User: How does this starting antibody Fv sit on its target, a bacterial 2Fe-2S ferredoxin-type domain-containing protein?

Target: MKLNVVDRDGQTHELEVPAQGSLMEALRDPDYGLAAACGGMCSCATCHVYVAPEWIDRVPDRQSDEHELLTELEFAQKHSRLSCQIPLGAHLDGLQLTLAPEE

Starting design: VH: QVELVQSGAEVKKPGESLKISCKGSGYTKKSILDGWVRQAPGKGLEWMGEILYFNSQTEYSPSFQGQVTISADKSISTAYLQWSSLKASDTAMYYCARGSVIDDYFDYWGQGTLVTVSS VL: DIALTQPASVSGSPGQSITISCTGTSSDDGGRNYVSWYQQHPGKAPKLMIYENSNRPSGVSNRFSGSKSGNTASLTISGLQAEDEADYYCSSYHSPTLRLVFGGGTKLTVL

Structure prediction before any mutation:
């Protein structure tokens, strides 16, 4: 599946990744992801992304634990998600996202 | 104690400029969003737009796009609503409201600023 | 496509339960689905009464309850009291357009 990612330097990347696992796993994998884009250490709490508005309805809703963590992030936006909370699949082919600044 | 304190009431003439303010204190969440809401006399609430403090990103209602400017100064926790040229139809109560950026509601509201524009 | 419709007025007697409806046109907006409710007494700022369809903030009486079914949200006030006489607004956030929308408001009269 394709991912369209804007990195922390504002550069756009089109990635080809497996349509399985989490978005976090895809972004940190050195074989097909942007490993450096996650700041070298990518955990659910530190791999914060902005999902493009036209895609937000195709990803699962935030659960309460994700919501609470996001309210503590300085750089949260309306479409902020933790990438570990987004399972990949064919329904997300072409997903558009931006890496949030490091906290 | 979260508190939003707005600037005082204004009496203006058409064509004059105006900038009103909303200063917040006591809000503990880091991702802060301030919205501006208009209420014309005897009318309902109208969302005008909002601003995210961390990057000054603004969103405007289509009805208010190009009619007002929303800005903020994070260093003093203050949001602003500004007109370059007031019209009589701008006579209304103006509320500021605050929430977390990722919430879809405002949990705190200012006392309102009455703006009267008349010849 | 981004309108929330409320009745202009509702009324009830003390001790009764009343329900205020909020109907959206949002069959295609798919966004958050969350509706909030605000109470406004004359000359006062709005106060959040319900968020995320059914949650009450701290300090809001349990006489106020919210629900949502399909395209319609409801605010129910049980054990109606004179101080409940106010204007009530629903609101929803339309994710794709980044717009918050208020309903037209409902004036509650306690007879």
């Amino acid at each position: 599946m394709k991912l369209n990612v804007v990195d922390r330097d504002g550069q756009t990347h089109e990635l080809e990744v497996p349509a399985q696992g989490s978005l976090m796993e895809a972004l940190r994998d050195p074989d097909y992801g942007l490993a450096a884009a996650c700041g070298g250490m990518c955990s659910c709490a530190t791999c914060h992304v902005y999902v493009a508005p036209e895609w937000i309805d195709r990803v699962p809703d935030r659960q309460s634990d994700e919501h609470e963590l996001l309210t503590e992030l300085e750089f949260a936006q309306k479409h902020s998600r933790l990438s570990c909370q987004i399972p990949l699949g064919a329904h997300l082919d072409g997903l558009q996202l931006t890496l949030a600044p490091e906290e | 104690q979260v508190e939003l304190v707005q600037s005082g009431a204004e009496v203006k003439k058409p064509g004059e400029s105006l900038k009103i303010s909303c200063k917040g204190s006591g809000y503990t969440k880091k991702s802060i969003l301030d919205g501006w809401v208009r209420q014309a006399p005897g009318k309902g609430l109208e969302w005008m737009g909002e601003i995210l403090y961390f990057n000054s990103q603004t969103e405007y209602s289509p009805s208010f796009q190009g009619q007002v400017t929303i800005s903020a100064d994070k260093s003093i926790s203050t949001a602003y609503l500004q007109w370059s040229s007031l019209k009589a139809s701008d006579t209304a109560m103006y509320y500021c409201a605050r929430g977390s950026v990722i919430d879809d509601y405002f949990d705190y509201w200012g006392q309102g600023t009455l703006v009267t524009v008349s010849s | 496509d981004i309108a929330l419709t409320q009745p202009a007025s509702v009324s009830g007697s003390p001790g009764q339960s009343i329900t205020i409806s909020c109907t959206g046109t949002s069959s295609d907006d798919g966004g958050r689905n969350y509706v909030s409710w605000y109470q406004q007494h004359p000359g006062k700022a709005p106060k959040l009464m319900i968020y995320e369809n059914s949650n009450r903030p701290s300090g809001v009486s349990n006489r106020f309850s919210g629900s949502k079914s399909g395209n319609t949200a409801s605010l129910t006030i049980s054990g109606l009291q004179a101080e409940d006489e106010a204007d009530y607004y629903c609101s929803s956030y339309h994710s794709p357009t980044l717009r918050l929308v208020f309903g037209g408001g409902t004036k509650l009269t306690v007879l």

Advisor: Binder residues carry VH or VL, target residues have no prefix, and numbering is sequential along each chain. VH Ile102 rests against Arg62, His67, Leu70 and Thr71, while VH Asp103 hydrogen-bonds to His67. VH Glu50 and VH Lys74 form salt bridges with Lys78 and Glu74, respectively. All structures and binding effects here are computed estimates, not measurements.

User: VH Ser31 grazes the stretch around Leu73, and VL Tyr93 contacts Lys78. Does VH Ser31Thr/VL Tyr93Phe bind less well than the start?

Advisor: Yes, it is predicted to. No reliable pose emerges, so contacts cannot explain why.

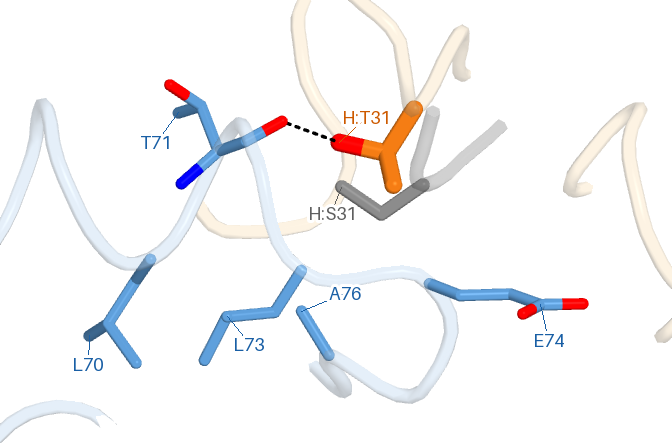
VH Ser31Thr near Thr71 and Leu73, with the old side chain gray, the new one orange and target residues blue. Here and below, any dashes link polar atoms that lie close in one sampled model; a bond that most other predictions lack is treated as absent in the text.

User: VH Phe54 contacts Phe75 and Gln77, and VH Val101 meets Ala76, Gln77 and Lys78. Is VH Phe54Asn/Val101Tyr a stronger binder?

Advisor: No, it is modelled as weaker, with no dependable pose. Tyrosine may be too bulky there.

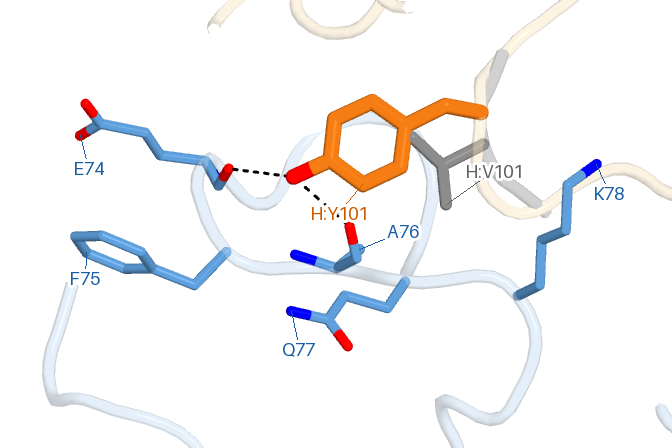
VH Val101Tyr beside Ala76, Gln77 and Lys78.

User: VH Leu52 touches Gln77, while VL Gly30 has no steady partner. Does VH Leu52Ser/VL Gly30His weaken or strengthen binding?

Advisor: Neither; predicted binding is steady. Serine only brushes Gln77 and histidine finds no partner, suggesting the leucine's packing is dispensable.

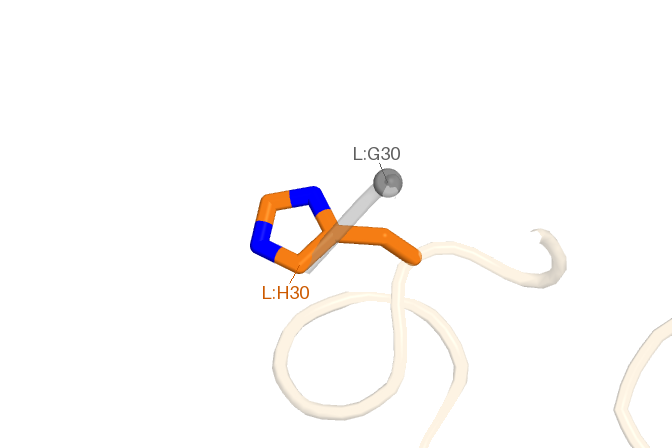
VL Gly30His, with the old binder overlaid on the new pose and no target residue close enough to draw.

User: VH Leu52 and VH Val101 both contact Gln77, which VH Gln57 skims. My colleague thinks VH Leu52Asn/Gln57His/Val101Leu binds more poorly. Is that true?

Advisor: Yes, the prediction agrees. The pose is uncertain, though enlarging VH Val101 is again a possible cause.

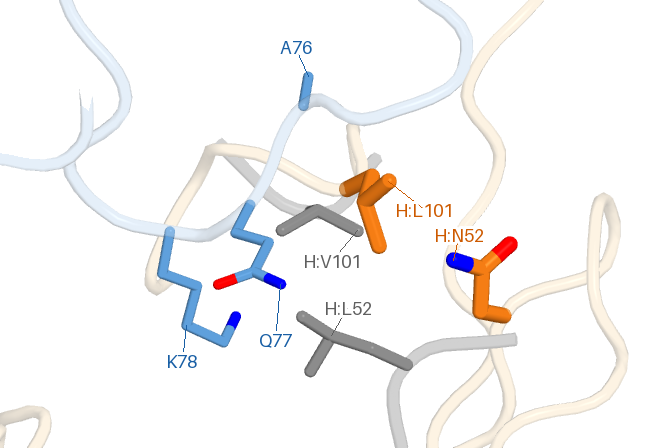
VH Leu52Asn/Val101Leu near Ala76, Gln77 and Lys78.

User: VH Phe54 meets Phe75 and Gln77, VH Ile102 occupies the Leu70 patch, and VL Glu52 grazes His67. Does VH Phe54Val/VH Ile102Leu/VL Glu52Asn bind less well?

Advisor: No, about as well in the model. Valine keeps Phe75, asparagine makes no lasting contact, and leucine packs against Leu70, Thr71 and Ala76 while its backbone bonds to Arg62. Either aliphatic side chain seems to suit that patch.

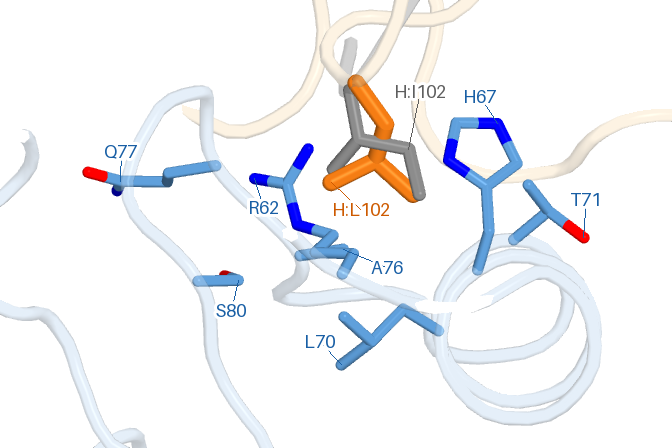
VH Ile102Leu among Arg62, Leu70, Thr71 and Ala76.

User: VH Asp103 bonds to His67 and, through its backbone, Lys78; VL Ser95 brushes Asp57. Is VH Asp103Asn/VL Ser95His stronger?

Advisor: No, expected binding is similar. Histidine skims Pro53 and Lys78, and asparagine keeps both hydrogen bonds, so the negative charge appears unnecessary.

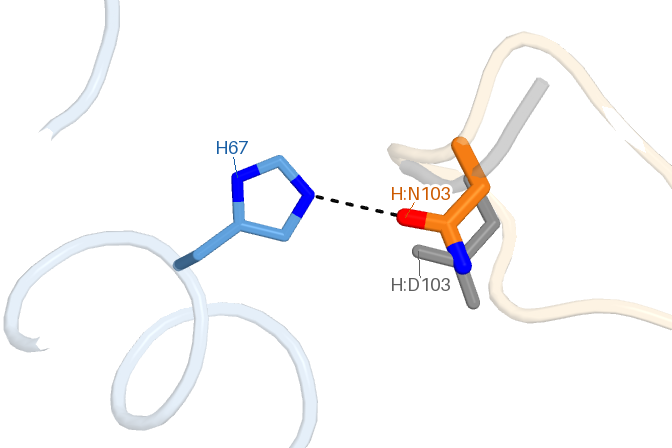
VH Asp103Asn beside His67.

User: VH Ser100, VL Ser95 and VL Leu98 only just reach Thr71, Asp57 and Lys78, respectively. Does VH Ser100Asp/VL Ser95Asn/VL Leu98Gln weaken or strengthen binding?

Advisor: It strengthens predicted binding, making this candidate the current lead. Aspartate packs against Thr71, glutamine against Pro53, and asparagine against Ile56 and Asp57, hydrogen-bonding to the latter. VL Tyr34 also gains a bond to Asp61. Firming up loose contacts probably helps, though no swap is isolated.

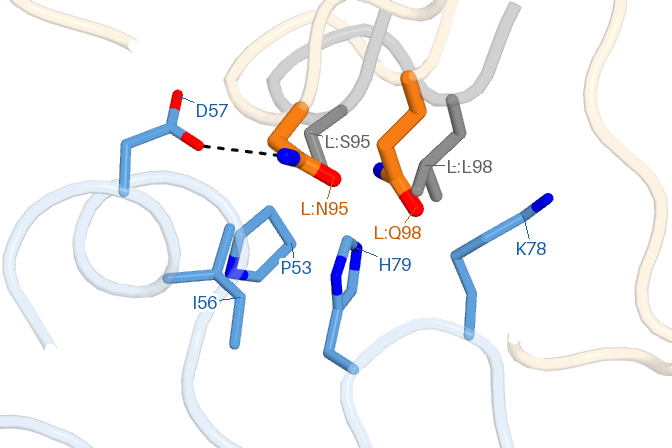
VL Ser95Asn/Leu98Gln near Pro53, Ile56 and Asp57.

User: VH Phe54 now rests on Phe75, and VL Pro96 grazes Pro53 and Asp57. Does VH Phe54Val/VL Pro96Leu bind more poorly than the current lead, as my colleague suspects?

Advisor: No, computed binding is comparable. Valine merely brushes Glu74 and VL Gln98 loses Pro53, but leucine reaches Glu54, perhaps compensating.

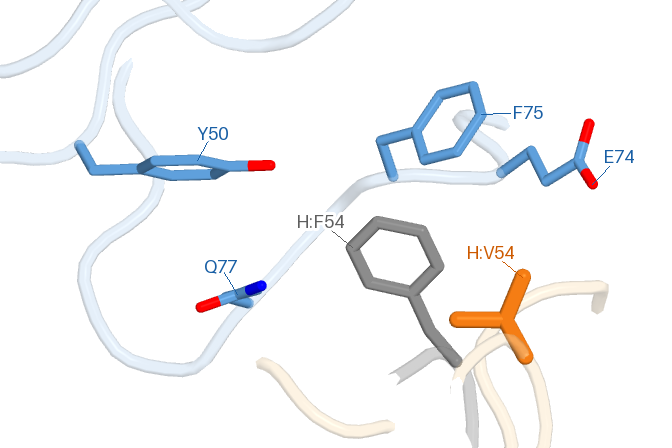
VH Phe54Val near Glu74 and Phe75.

User: VH Lys30 lies against Leu73 and Glu74, and VL Tyr34 hydrogen-bonds to Asp61. Does VH Lys30Pro/VL Tyr34Lys bind less well?

Advisor: No, it is predicted to bind better and becomes the current lead. Proline covers Glu72 through Glu74, the new lysine forms a salt bridge with Asp61, and VH Lys29 gains a bond to Thr71. A stiffer loop, charge pairing or both could be responsible.

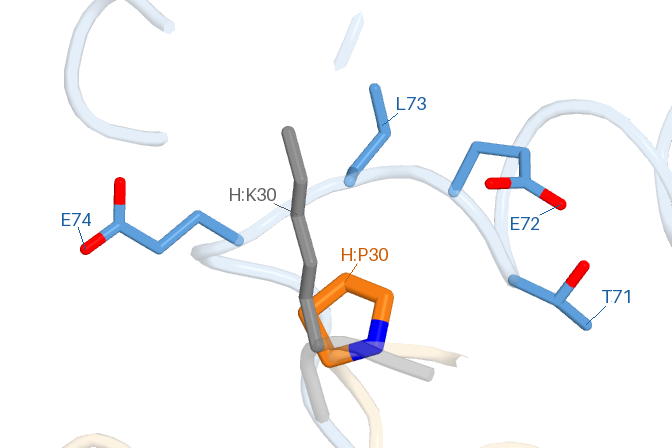
VH Lys30Pro beside Glu72, Leu73 and Glu74.

User: VH Leu52 and VH Phe54 share Gln77. VL Arg32 pairs with Asp61 and bonds to the backbones of Asp57 and Val59. Is VH Leu52Phe/VH Phe54Lys/VL Arg32Glu stronger?

Advisor: No, it is modelled as weaker. Phenylalanine keeps Gln77 and lysine bonds to Glu74's backbone, but glutamate only skims Asp57. Reversing the charge beside this acidic patch likely outweighs new salt bridges elsewhere to Arg62.

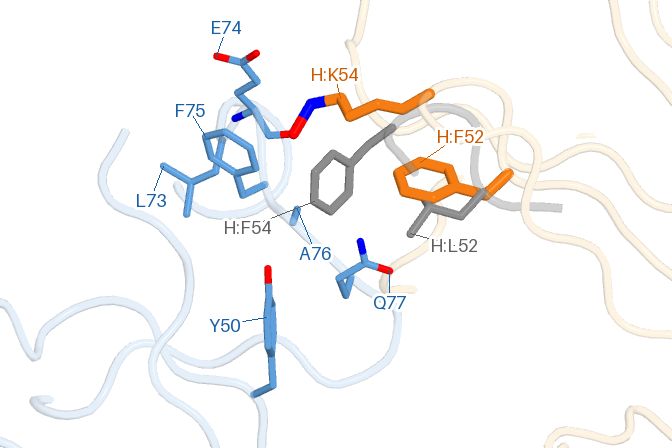
VH Leu52Phe/Phe54Lys near Glu74, Phe75 and Gln77.

User: VH Phe54 contacts Phe75 and Gln77, and VL Asn95 bonds to Asp57 and His79. Does VH Phe54Asn/VL Asn95His weaken or strengthen binding?

Advisor: Neither, by prediction. Asparagine bonds to Glu74's backbone, while histidine keeps Ile56 and the His79 bond. These apparently suffice, although VH Glu50 loses its bridge to Lys78.

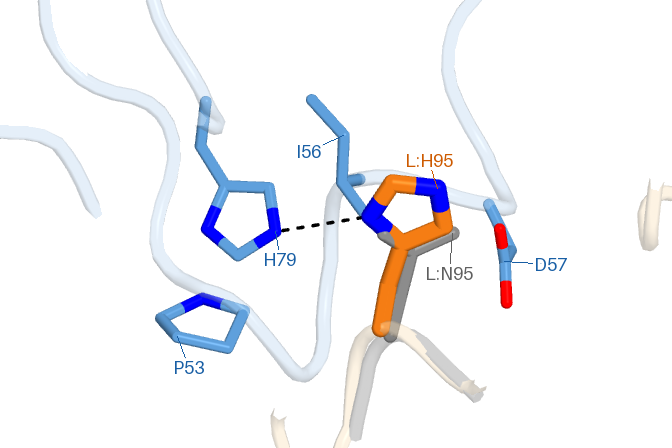
VL Asn95His near Ile56, Asp57 and His79.

User: VH Lys29 holds Thr71 and Glu72, VH Ser31 bonds to Thr71's backbone, and VH Asp103 to His67. My colleague expects poorer binding from VH Lys29Leu/Ser31Gln/Asp103Lys. Do you agree?

Advisor: Yes, the prediction sides with your colleague. Leucine disengages, glutamine bonds to Leu73's backbone, and lysine touches His67 without bonding to it. Losing that bond and the Glu72 salt bridge plausibly hurts.

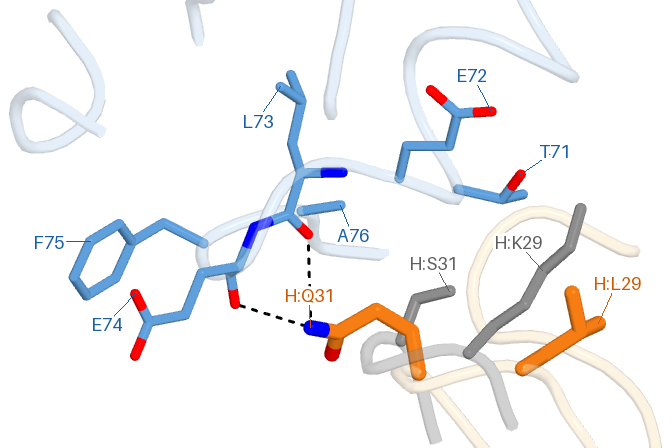
VH Lys29Leu/Ser31Gln near Thr71, Glu72 and Leu73.

User: VH Ser31 and VH Asp100 both contact Thr71. Does VH Ser31Ala/Asp100Ile bind less well?

Advisor: No, computed binding improves, and this becomes the current lead. Alanine gives up a hydrogen bond and grazes Leu73, Glu74 and Ala76; isoleucine keeps Thr71. The contacts don't explain the gain, though shedding a negative charge near an acidic surface might.

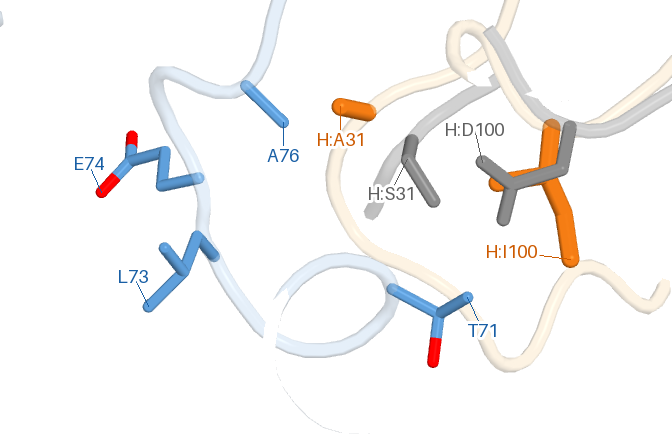
VH Ser31Ala/Asp100Ile near Thr71, Leu73 and Ala76.

User: VH Ile102 sits in the Leu70 patch, and VL Arg32 grips Asp57, Val59 and Asp61. Is VH Ile102Tyr/VL Arg32Trp stronger?

Advisor: No, it is predicted to be far weaker. Tyrosine still packs and bonds to the backbones of His67 and Thr71, but tryptophan holds nothing steadily. Losing arginine's network is a likely cause, and tyrosine's bulk may contribute.

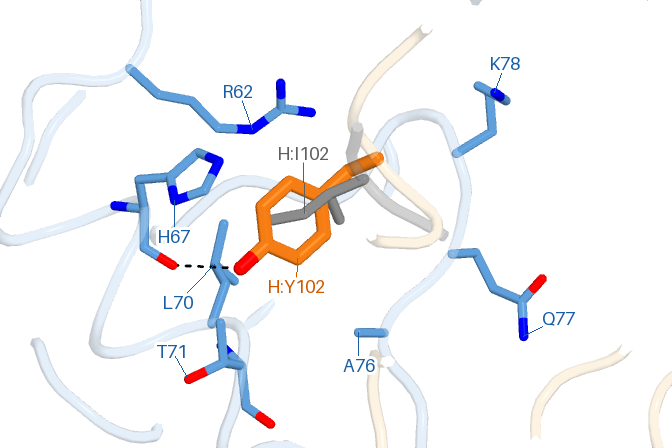
VH Ile102Tyr among Arg62, His67, Leu70 and Thr71.

User: VH Lys29 pairs with Glu72, VH Gln57 brushes Gln77, and VH Asp103 bonds to His67 and Lys78. Does VH Lys29Asn/Gln57Tyr/Asp103Leu weaken or strengthen binding?

Advisor: It greatly weakens modelled binding. Asparagine bonds only to Thr71's backbone, tyrosine has no steady partner, and leucine scarcely reaches His67 and Lys78. The lost polar anchors probably account for it.

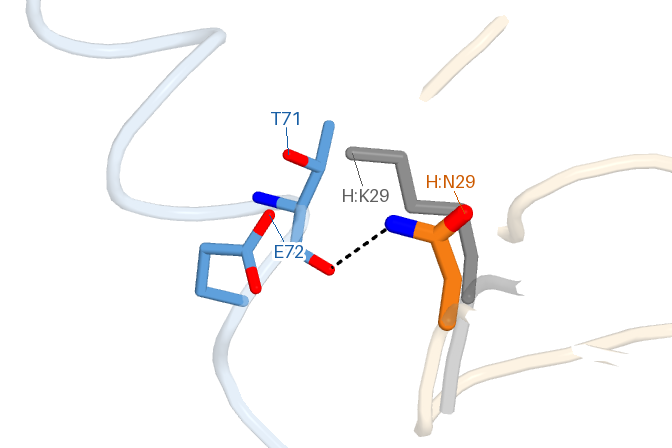
VH Lys29Asn beside Thr71 and Glu72.

User: VL Asn95 engages Ile56, Asp57 and His79, and VL Pro96 skims Pro53 and Asp57. Is VL Asn95His/Pro96Ile a poorer binder, as my colleague thinks?

Advisor: No, expected binding is comparable. Histidine retains only Ile56, but isoleucine adds Glu54, possibly offsetting the loss.

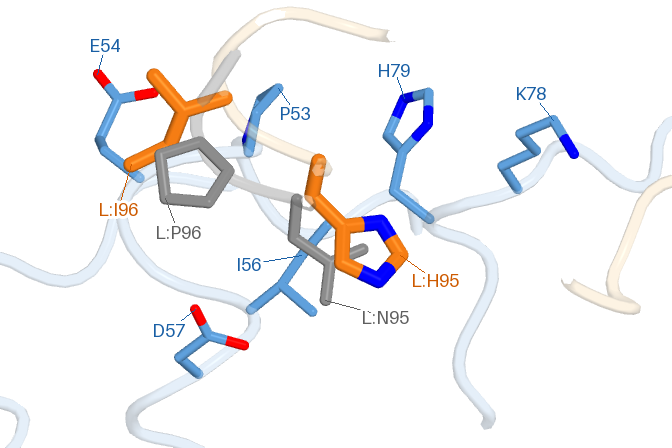
VL Asn95His/Pro96Ile near Glu54, Ile56 and Asp57.

User: VH Ile102 contacts Arg62, His67, Leu70 and Thr71, and VL Tyr93 leans on Lys78. Does VH Ile102Tyr/VL Tyr93Phe bind less well?

Advisor: Yes, far less well by prediction, with no trustworthy pose to explain it. Each swap also appears in another losing candidate, so either could contribute.

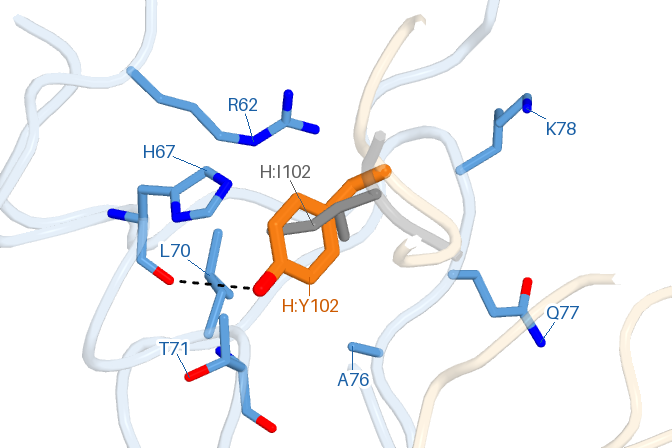
VH Ile102Tyr near His67, Leu70 and Lys78.

User: Which design is best overall, and what does this target want?

Advisor: The best carries VH Lys30Pro/Ser31Ala/Ser100Ile and VL Tyr34Lys/Ser95Asn/Leu98Gln. It is predicted to bind far better than the start, with moderate confidence in its interface.

Final design: VH: QVELVQSGAEVKKPGESLKISCKGSGYTKPAILDGWVRQAPGKGLEWMGEILYFNSQTEYSPSFQGQVTISADKSISTAYLQWSSLKASDTAMYYCARGIVIDDYFDYWGQGTLVTVSS VL: DIALTQPASVSGSPGQSITISCTGTSSDDGGRNKVSWYQQHPGKAPKLMIYENSNRPSGVSNRFSGSKSGNTASLTISGLQAEDEADYYCSSYHNPTQRLVFGGGTKLTVL

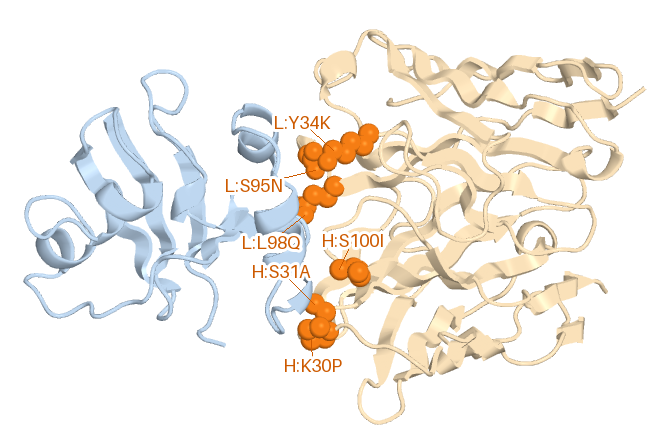
The final complex, with the target pale blue, the binder pale orange and changed side chains as orange spheres.

The predictions favor an aliphatic center: isoleucine or leucine at VH 102 against Leu70 and Thr71, alongside VH Ile100 and compact VH Val101. Around it, they favor aspartate or asparagine at VH 103 to bond with His67, and positive side chains facing target acids, notably VL Arg32 at Asp61 and VH Lys29 at Glu72. VH Pro30, VL Asn95 and VL Gln98 extend the contact, while VH 52, VH 54 and VL 96 tolerate some variety.

They argue against enlarging VH Val101, placing tyrosine at VH 102, removing VL Tyr93's hydroxyl or giving up the polar anchors. Because the swaps come in groups, each of these preferences remains an inference.